# Substitutions at a nanobody interface with ApaG

The site considered here on the protein ApaG mixes acidic side chains with small nonpolar patches, spread over helix, strand and loop. A binder must cover the nonpolar surface while compensating any carboxylate that it deprives of water. All structures and binding effects described below are computed, and none is measured experimentally.

Target sequence: MNTDGDRGDDDAYAFTVHVDPRYIPGESAPEQGRHVFAYTIVVENVGEQAARLMSRRWLITDGDGRKQEVQGPGVVGKQPRIPPGESFRYTSAAVLETAVGCMEGHYEFHADDGAAFTVPIPAFTLAMPNAVH

Starting nanobody: EVQLVESGGGLVQPGGSLRLSCAASGSISRVRITAWYRQAPGKGRELVAGITRRGTINYADSVKGRFTISRDNAKNTLYLQMNSLRPEDTAVYYCAFILKDRATGIYIEYWGQGTLVTVSS

Computed backbone of the complex, before any changes:
Amino acid sequence: MNTDGDRGDDDAYAFTVHVDPRYIPGESAPEQGRHVFAYTIVVENVGEQAARLMSRRWLITDGDGRKQEVQGPGVVGKQPRIPPGESFRYTSAAVLETAVGCMEGHYEFHADDGAAFTVPIPAFTLAMPNAVH
Amino acid sequence: EVQLVESGGGLVQPGGSLRLSCAASGSISRVRITAWYRQAPGKGRELVAGITRRGTINYADSVKGRFTISRDNAKNTLYLQMNSLRPEDTAVYYCAFILKDRATGIYIEYWGQGTLVTVSS
Repeated sequence: MNTDGDRGDDDAYAFTVHVDPRYIPGESAPEQGRHVFAYTIVVENVGEQAARLMSRRWLITDGDGRKQEVQGPGVVGKQPRIPPGESFRYTSAAVLETAVGCMEGHYEFHADDGAAFTVPIPAFTLAMPNAVH
Repeated sequence: EVQLVESGGGLVQPGGSLRLSCAASGSISRVRITAWYRQAPGKGRELVAGITRRGTINYADSVKGRFTISRDNAKNTLYLQMNSLRPEDTAVYYCAFILKDRATGIYIEYWGQGTLVTVSS
């Protein structure tokens, strides 16, 4: 990775990431230690180069501090190419043994110009609502 | 922290023109991208036009040739000149100033409250 003109720091490869997590009561069984969360992510290309989302890596920390790493190609079975000004929205799920947890990670992208770069995902909390059975 | 105030919206007939302004205050030295978005009733927010720090401009296909984005760095103000307005341009228009956190590399968006543009005969 070049330090000067670093493509990871270059606004040509700029992406924003928004995450909307929610608890799914109908798929959860709290008394059995099963807590299902959905999260909807919007990844938007605010830069100058079209780029393809190649892979994701997640670090998931539960309420007991247990950590799980998840890595794989694409998201939801896809490796979308996202042109400047466009976005990709998807929903996926996480299952925790605790009622709370945290997710963080990054995507790996390949730009049309051949550059490889990472897009960090802001950490977000997974939490069962206090009024849930 | 960045604070943004949009102005210049209103009611205009098809074929008319409006100029939107977005005045920024606060900690703007790390702004990397400035942009206008819009959200029509019942639809998601979409990019209209953006300018990177180096000056590269991107327009949505639906507004190319009709809208012009510009920036006055001395006044910390972003503009959108909207010509040849159409009913489908009716939306709440938002400006966004997007910063990059140097420690994490995360792009952080600051938004205004929006200004309504209505294009109606």

Numbering is sequential along each chain and follows no antibody scheme. In the starting model, binder R32, R54 and K100 form salt bridges among target D9, D10, D11 and E48. Binder I33 and I98 rest on target V46, while binder Y107 lies over target A14 and F15. Each candidate is made from, and compared with, the working design, meaning the best design so far.

## 1. R32→K, G105→P and Y107→F

The variant carrying R32→K, G105→P and Y107→F is predicted to associate far less readily than the working design. No reliable pose emerges. Binder R32 originally pairs with target D11, Y107 hydrogen-bonds to the same residue, and G105 grazes target P120. Phenylalanine lacks the tyrosine hydroxyl and proline restricts the CDR3 backbone, so either may contribute.

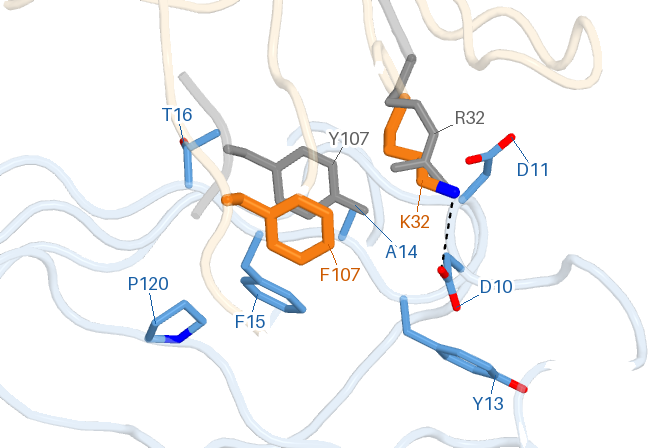
Y107→F and R32→K near target D11, A14 and F15, with old side chains gray, new ones orange and target residues blue. In every panel, a dashed line is a polar contact in that particular model; the text follows the consensus of the predictions, so the two can differ.

## 2. I33→M and R54→E

As a result of I33→M and R54→E, much predicted affinity is lost, and the binder cannot be placed with confidence. Binder R54 forms salt bridges with target D10 and E48, which would probably repel a glutamate. Methionine also replaces the compact, branched contact on target V46 with a more flexible chain.

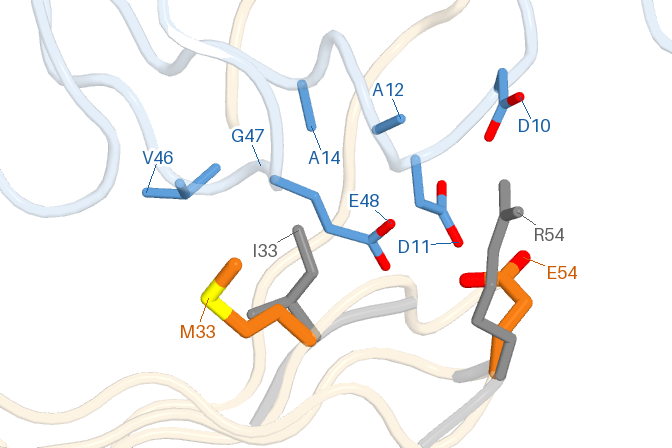
R54→E and I33→M, overlaid on the earlier pose, near target D10, V46 and E48.

## 3. I28→L, I33→L and E109→D

With I28→L, I33→L and E109→D, the binder is expected to bind far less avidly. The pose shifts, binder residue 33 moves from target V46 to G85, and binder R54 loses its salt bridges. The shorter D109 gives up hydrogen bonds to target T16 and H18 but stays near the like charge of target E44. Binder position 28 makes no steady contact in either form.

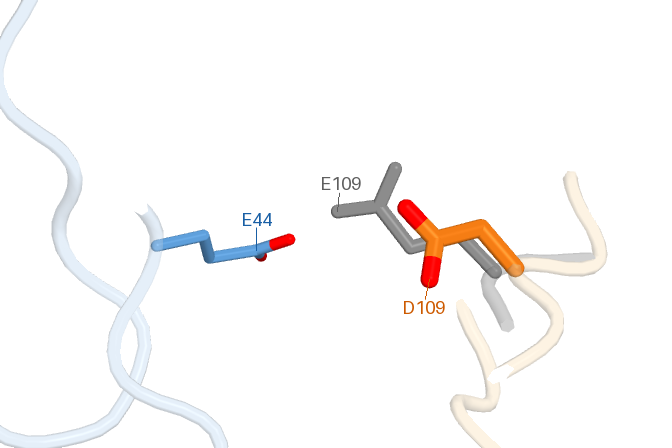
E109→D beside target E44, with the old binder overlaid on the new pose.

## 4. I98→N, G105→I and I106→Y

After I98→N, G105→I and I106→Y, modelled engagement fades sharply, leaving no dependable pose. Binder I98 ordinarily covers target T16 and V46, and binder I106 sits against target P120 and P122. A polar amide at the first patch and added bulk near the second plausibly spoil this nonpolar fit.

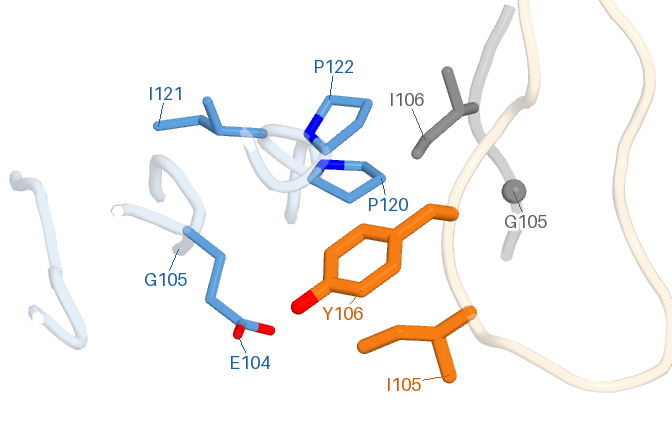
I106→Y and G105→I near target P120, I121 and P122.

## 5. R32→W, R53→P and T104→V

The R32→W, R53→P and T104→V variant is computed to associate much less readily, and its placement is uncertain. Binder R53 and T104 only brush target D11 and P120, respectively, so little direct contact is at stake there. Proline may instead distort CDR2, or the large indole at position 32 may fit poorly beside target D11.

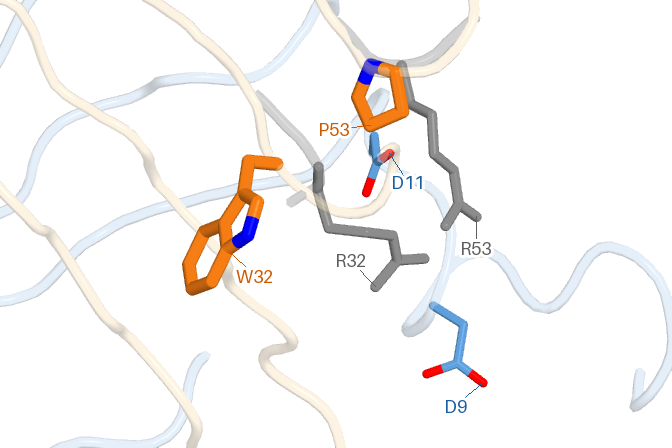
R32→W and R53→P, overlaid on the earlier pose, near target D9 and D11.

## 6. R53→K, R54→P and G105→Q

R53→K, R54→P and G105→Q together cause a large loss of predicted affinity. Without a credible pose, the new contacts are unknown. Lysine preserves the charge at binder position 53, but proline at 54 cannot reproduce the salt bridges to target D10 and E48, which is a likely cost.

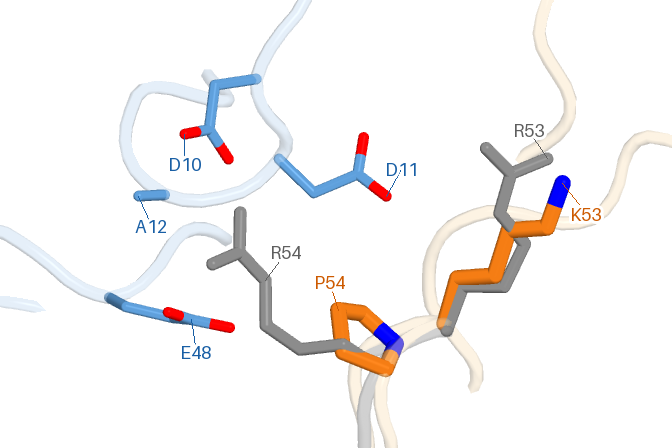
R54→P and R53→K, overlaid on the earlier pose, near target D10, D11 and E48.

## 7. R32→H and Y107→W

With R32→H and Y107→W, the binder is predicted to hold the target much less avidly. The model settles on no clear arrangement. Both original residues bond to target D11. Histidine is shorter than arginine and mostly neutral, while tryptophan places its donor differently from tyrosine, so that carboxylate may be left poorly satisfied.

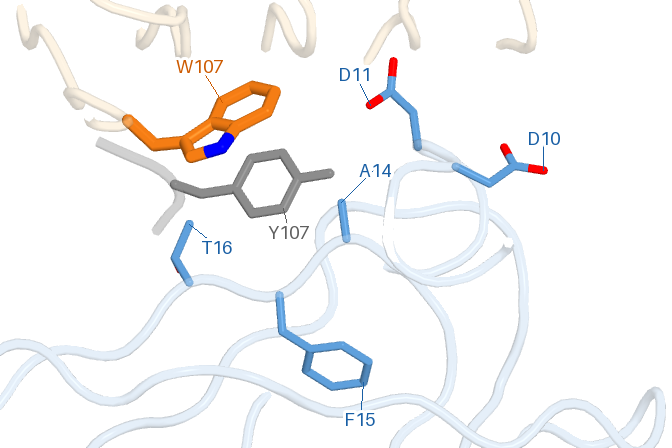
Y107→W, overlaid on the earlier pose, near target D11, A14 and F15.

## 8. R32→E, T56→D and E109→R

Following R32→E, T56→D and E109→R, computed engagement falls steeply, and no trustworthy pose remains. Arginine at binder position 109 could in principle complement target E44. However, the other substitutions put negative charge where the binder meets target D11 and E48, and repulsion may outweigh any benefit.

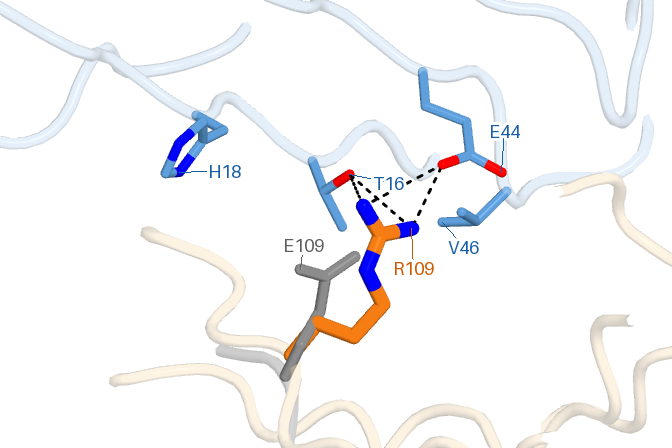
E109→R near target T16, H18 and E44.

## 9. T52→N, R53→N and I98→Y

The T52→N, R53→N and I98→Y variant is expected to associate far less readily. Its binding geometry is unresolved. In the working design, binder T52 hydrogen-bonds to target E48, and binder I98 fits against target T16 and V46. Asparagine may misalign that bond, and tyrosine may be too large for the patch.

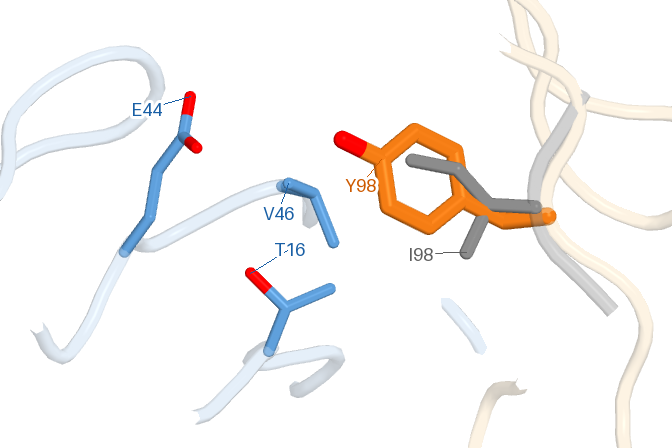
I98→Y, overlaid on the earlier pose, near target T16, E44 and V46.

## 10. R30→N, R32→N and E109→K

As a result of R30→N, R32→N and E109→K, predicted affinity is gained, and this candidate becomes the working design. Binder K109 forms a salt bridge with target E44, replacing a like-charge approach. This plausibly helps, although the substitution is not tested alone. In the shifted pose, binder N32 hydrogen-bonds to the backbone of target V46, and binder N30 grazes target R7. The former salt bridges from binder positions 32, 54 and 100 to target D11, D10 and D9 disappear, so they appear dispensable.

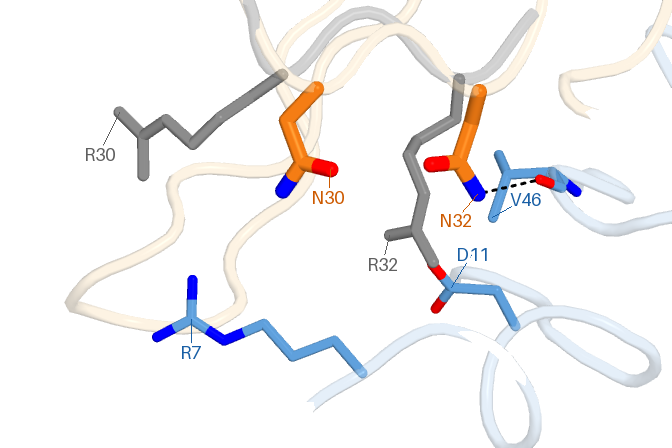
R32→N and R30→N near target R7, D11 and V46, with the old binder overlaid on the new pose.

## 11. R102→N and Y107→Q

With R102→N and Y107→Q, the binder may well bind less avidly, according to the prediction. Binder N102 loses both the packing and the like-charge approach to target R7. Binder Q107 still lies on target T16 and V46, as tyrosine does in the working design, but lacks the hydrogen bond to target D11, perhaps through insufficient reach.

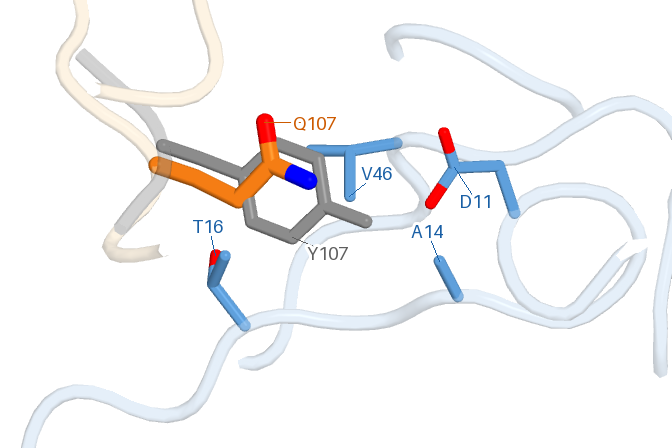
Y107→Q near target D11, T16 and V46.

## 12. D101→G, T104→V and Y107→P

After D101→G, T104→V and Y107→P, predicted engagement weakens greatly. Binder positions 101 and 104 have no lasting target contact before or after. Proline keeps the packing on target T16 and V46 but cannot donate a hydrogen bond to target D11. That loss, or altered loop flexibility, may outweigh a new salt bridge between binder R53 and target E48.

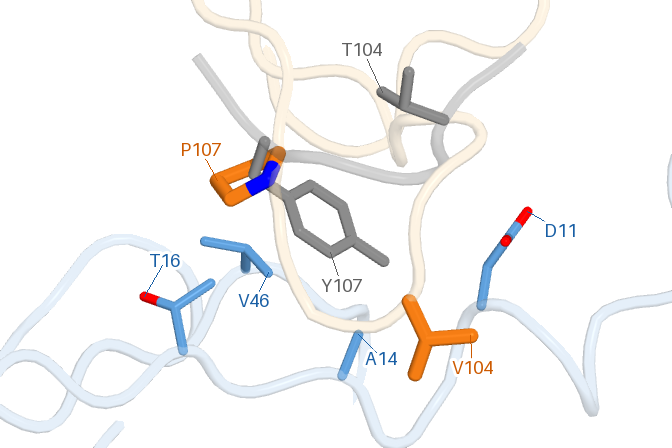
Y107→P and T104→V, shown with target D11, T16 and V46.

## 13. T52→R, N58→W and T104→Q

The T52→R, N58→W and T104→Q variant is modelled to associate less readily. As the pose shifts, binder R52 trades threonine's hydrogen bond to target E48 for a salt bridge, W58 covers target P84 and G85, and Q104 skims target P120. These contacts look favorable and do not explain the decline.

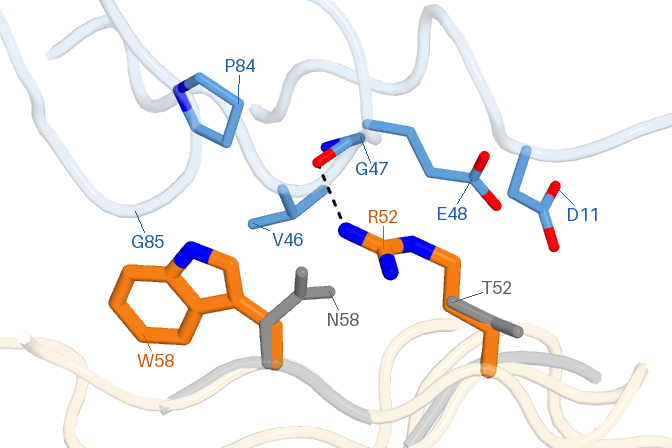
T52→R and N58→W near target E48, P84 and G85, with the old binder overlaid on the new pose.

## 14. R54→D and A103→V

As a result of R54→D and A103→V, computed affinity is lost. Binder R54 pairs with target D9 in the working design, whereas D54 places a negative charge beside target E48. The hydrogen bond from binder T52 to that glutamate also disappears. Binder position 103 makes no steady contact, so the charge reversal is the likelier cause.

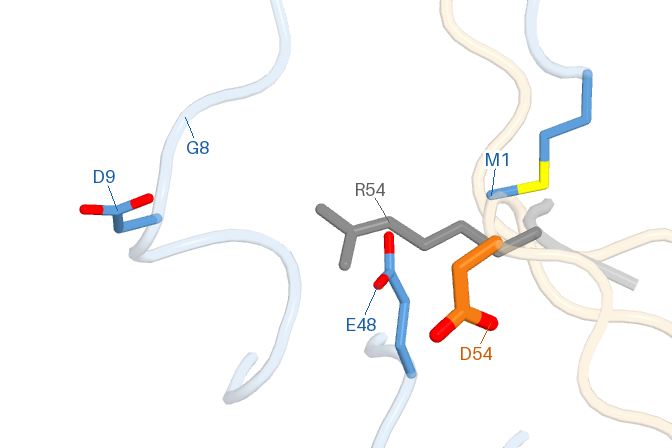
R54→D near target D9 and E48.

## 15. N30→E, T56→Y and I98→K

With N30→E, T56→Y and I98→K, the binder is expected to bind far less avidly. Binder K98 leaves target V46 for a salt bridge with target E44, Y56 meets target P84, and E30 still only grazes target R7. The new ion pair may be poor compensation for lost nonpolar packing, particularly as binder K109 already pairs with that glutamate.

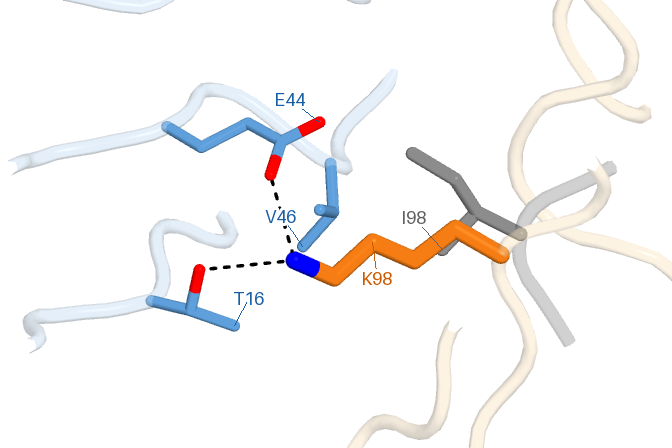
I98→K near target T16, E44 and V46.

## 16. N32→H, I33→M and R53→W

Following N32→H, I33→M and R53→W, modelled engagement fades markedly. Binder H32 keeps the bond to the backbone of target V46, and M33 still touches that valine but loses target P84. Binder W53 replaces a salt bridge to target D11 with packing against target R7, D11 and E48. Shielding these charges from water with an indole may be costly.

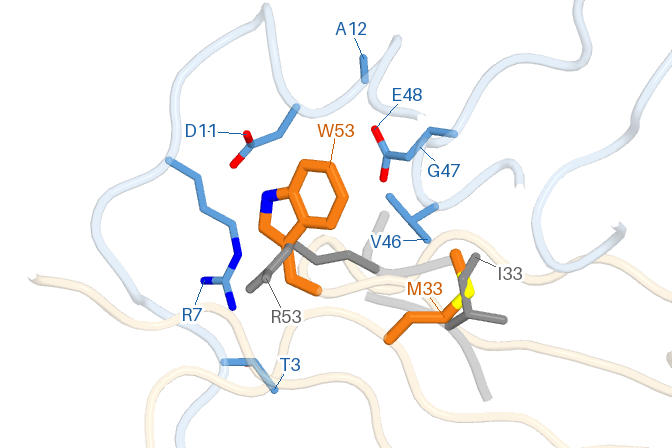
R53→W and I33→M near target R7, D11, V46 and E48.

## 17. L99→I and A103→V

The L99→I and A103→V variant is predicted to associate more readily and becomes the working design. Neither binder position contacts the target steadily, so direct contacts do not explain the gain. The pose shifts, binder N58 gains a hydrogen bond to the backbone of target P84, and binder I33 leaves target V46. The β-branched side chains may act indirectly by biasing the shape of CDR3.

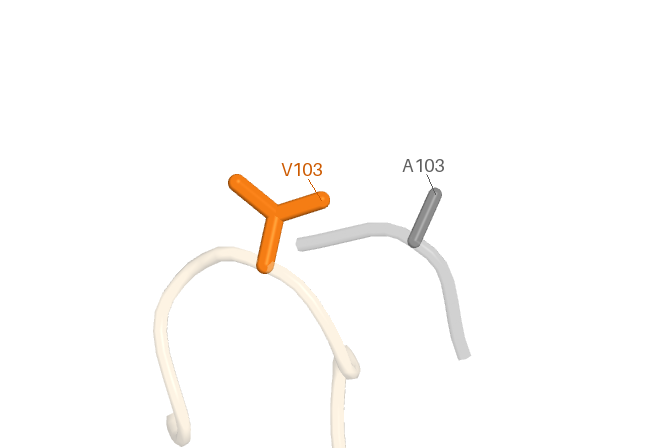
A103→V, with the old binder overlaid on the new pose and no target residue close enough to draw.

## 18. R54→Y and Y107→M

As a result of R54→Y and Y107→M, much predicted affinity is lost. Binder Y54 still touches target E48 but cannot form arginine's salt bridge. Binder M107 lies on target T16 and V46, whereas tyrosine in the working design covers target A14 and F15 and bonds to target D11. The pose shifts, and binder N32 and Y37 lose hydrogen bonds to target D11 and E44. The added packing apparently cannot replace these polar contacts.

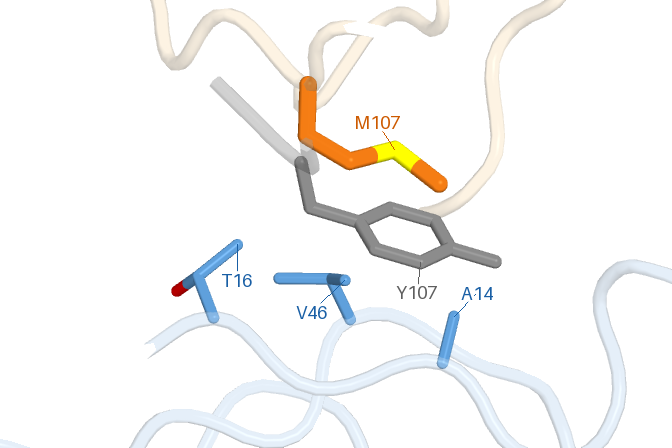
Y107→M near target A14, T16 and V46, with the old binder overlaid on the new pose.

## The final design and the preferences of ApaG

The best design overall is candidate 17, which carries R30→N, R32→N, L99→I, A103→V and E109→K. It is predicted to bind far better than the starting nanobody, and its interface is modelled with confidence.

Final sequence: EVQLVESGGGLVQPGGSLRLSCAASGSISNVNITAWYRQAPGKGRELVAGITRRGTINYADSVKGRFTISRDNAKNTLYLQMNSLRPEDTAVYYCAFIIKDRVTGIYIKYWGQGTLVTVSS

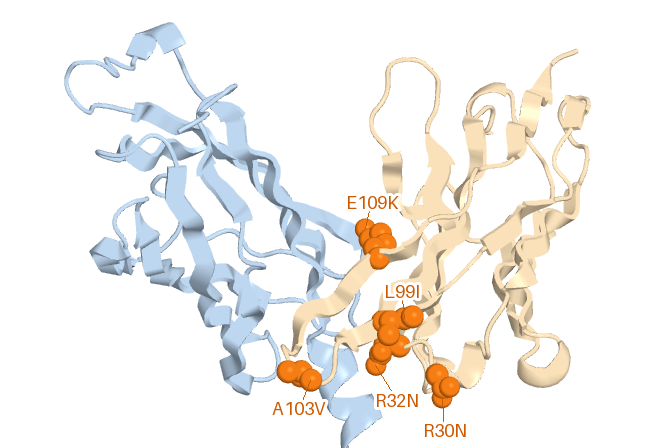
The whole final complex, with the target pale blue, the binder pale orange and side chains that differ from the start as orange spheres.

The predictions favor well-placed donors and positive charges around target D11, E44 and E48. Target D11 accepts hydrogen bonds from binder N32 and Y107, whose ring also covers target A14 and F15. Target E44 pairs with binder K109 and framework Y37. Target E48 is held by binder R54 and the small hydroxyl side chains of T52 and T56.

On the uncharged surface, the models favor aliphatic side chains: binder I98 on target V46, I106 on target P120 and P122, and L47 on target G85. Binder I33 rests against target D11, and the N58 amide reaches the backbone of target P84.

The predictions argue against acidic residues facing the target's carboxylates, and against introducing prolines or bulky aromatics into the contacting loops. Every candidate that replaces binder I33, R54, I98 or Y107 fares worse, although each carries other substitutions, so individual effects remain inferred. Extra salt bridges do not reliably help. The favored binder complements the acidic residues while keeping its nonpolar packing and its tyrosine hydrogen bond to target D11.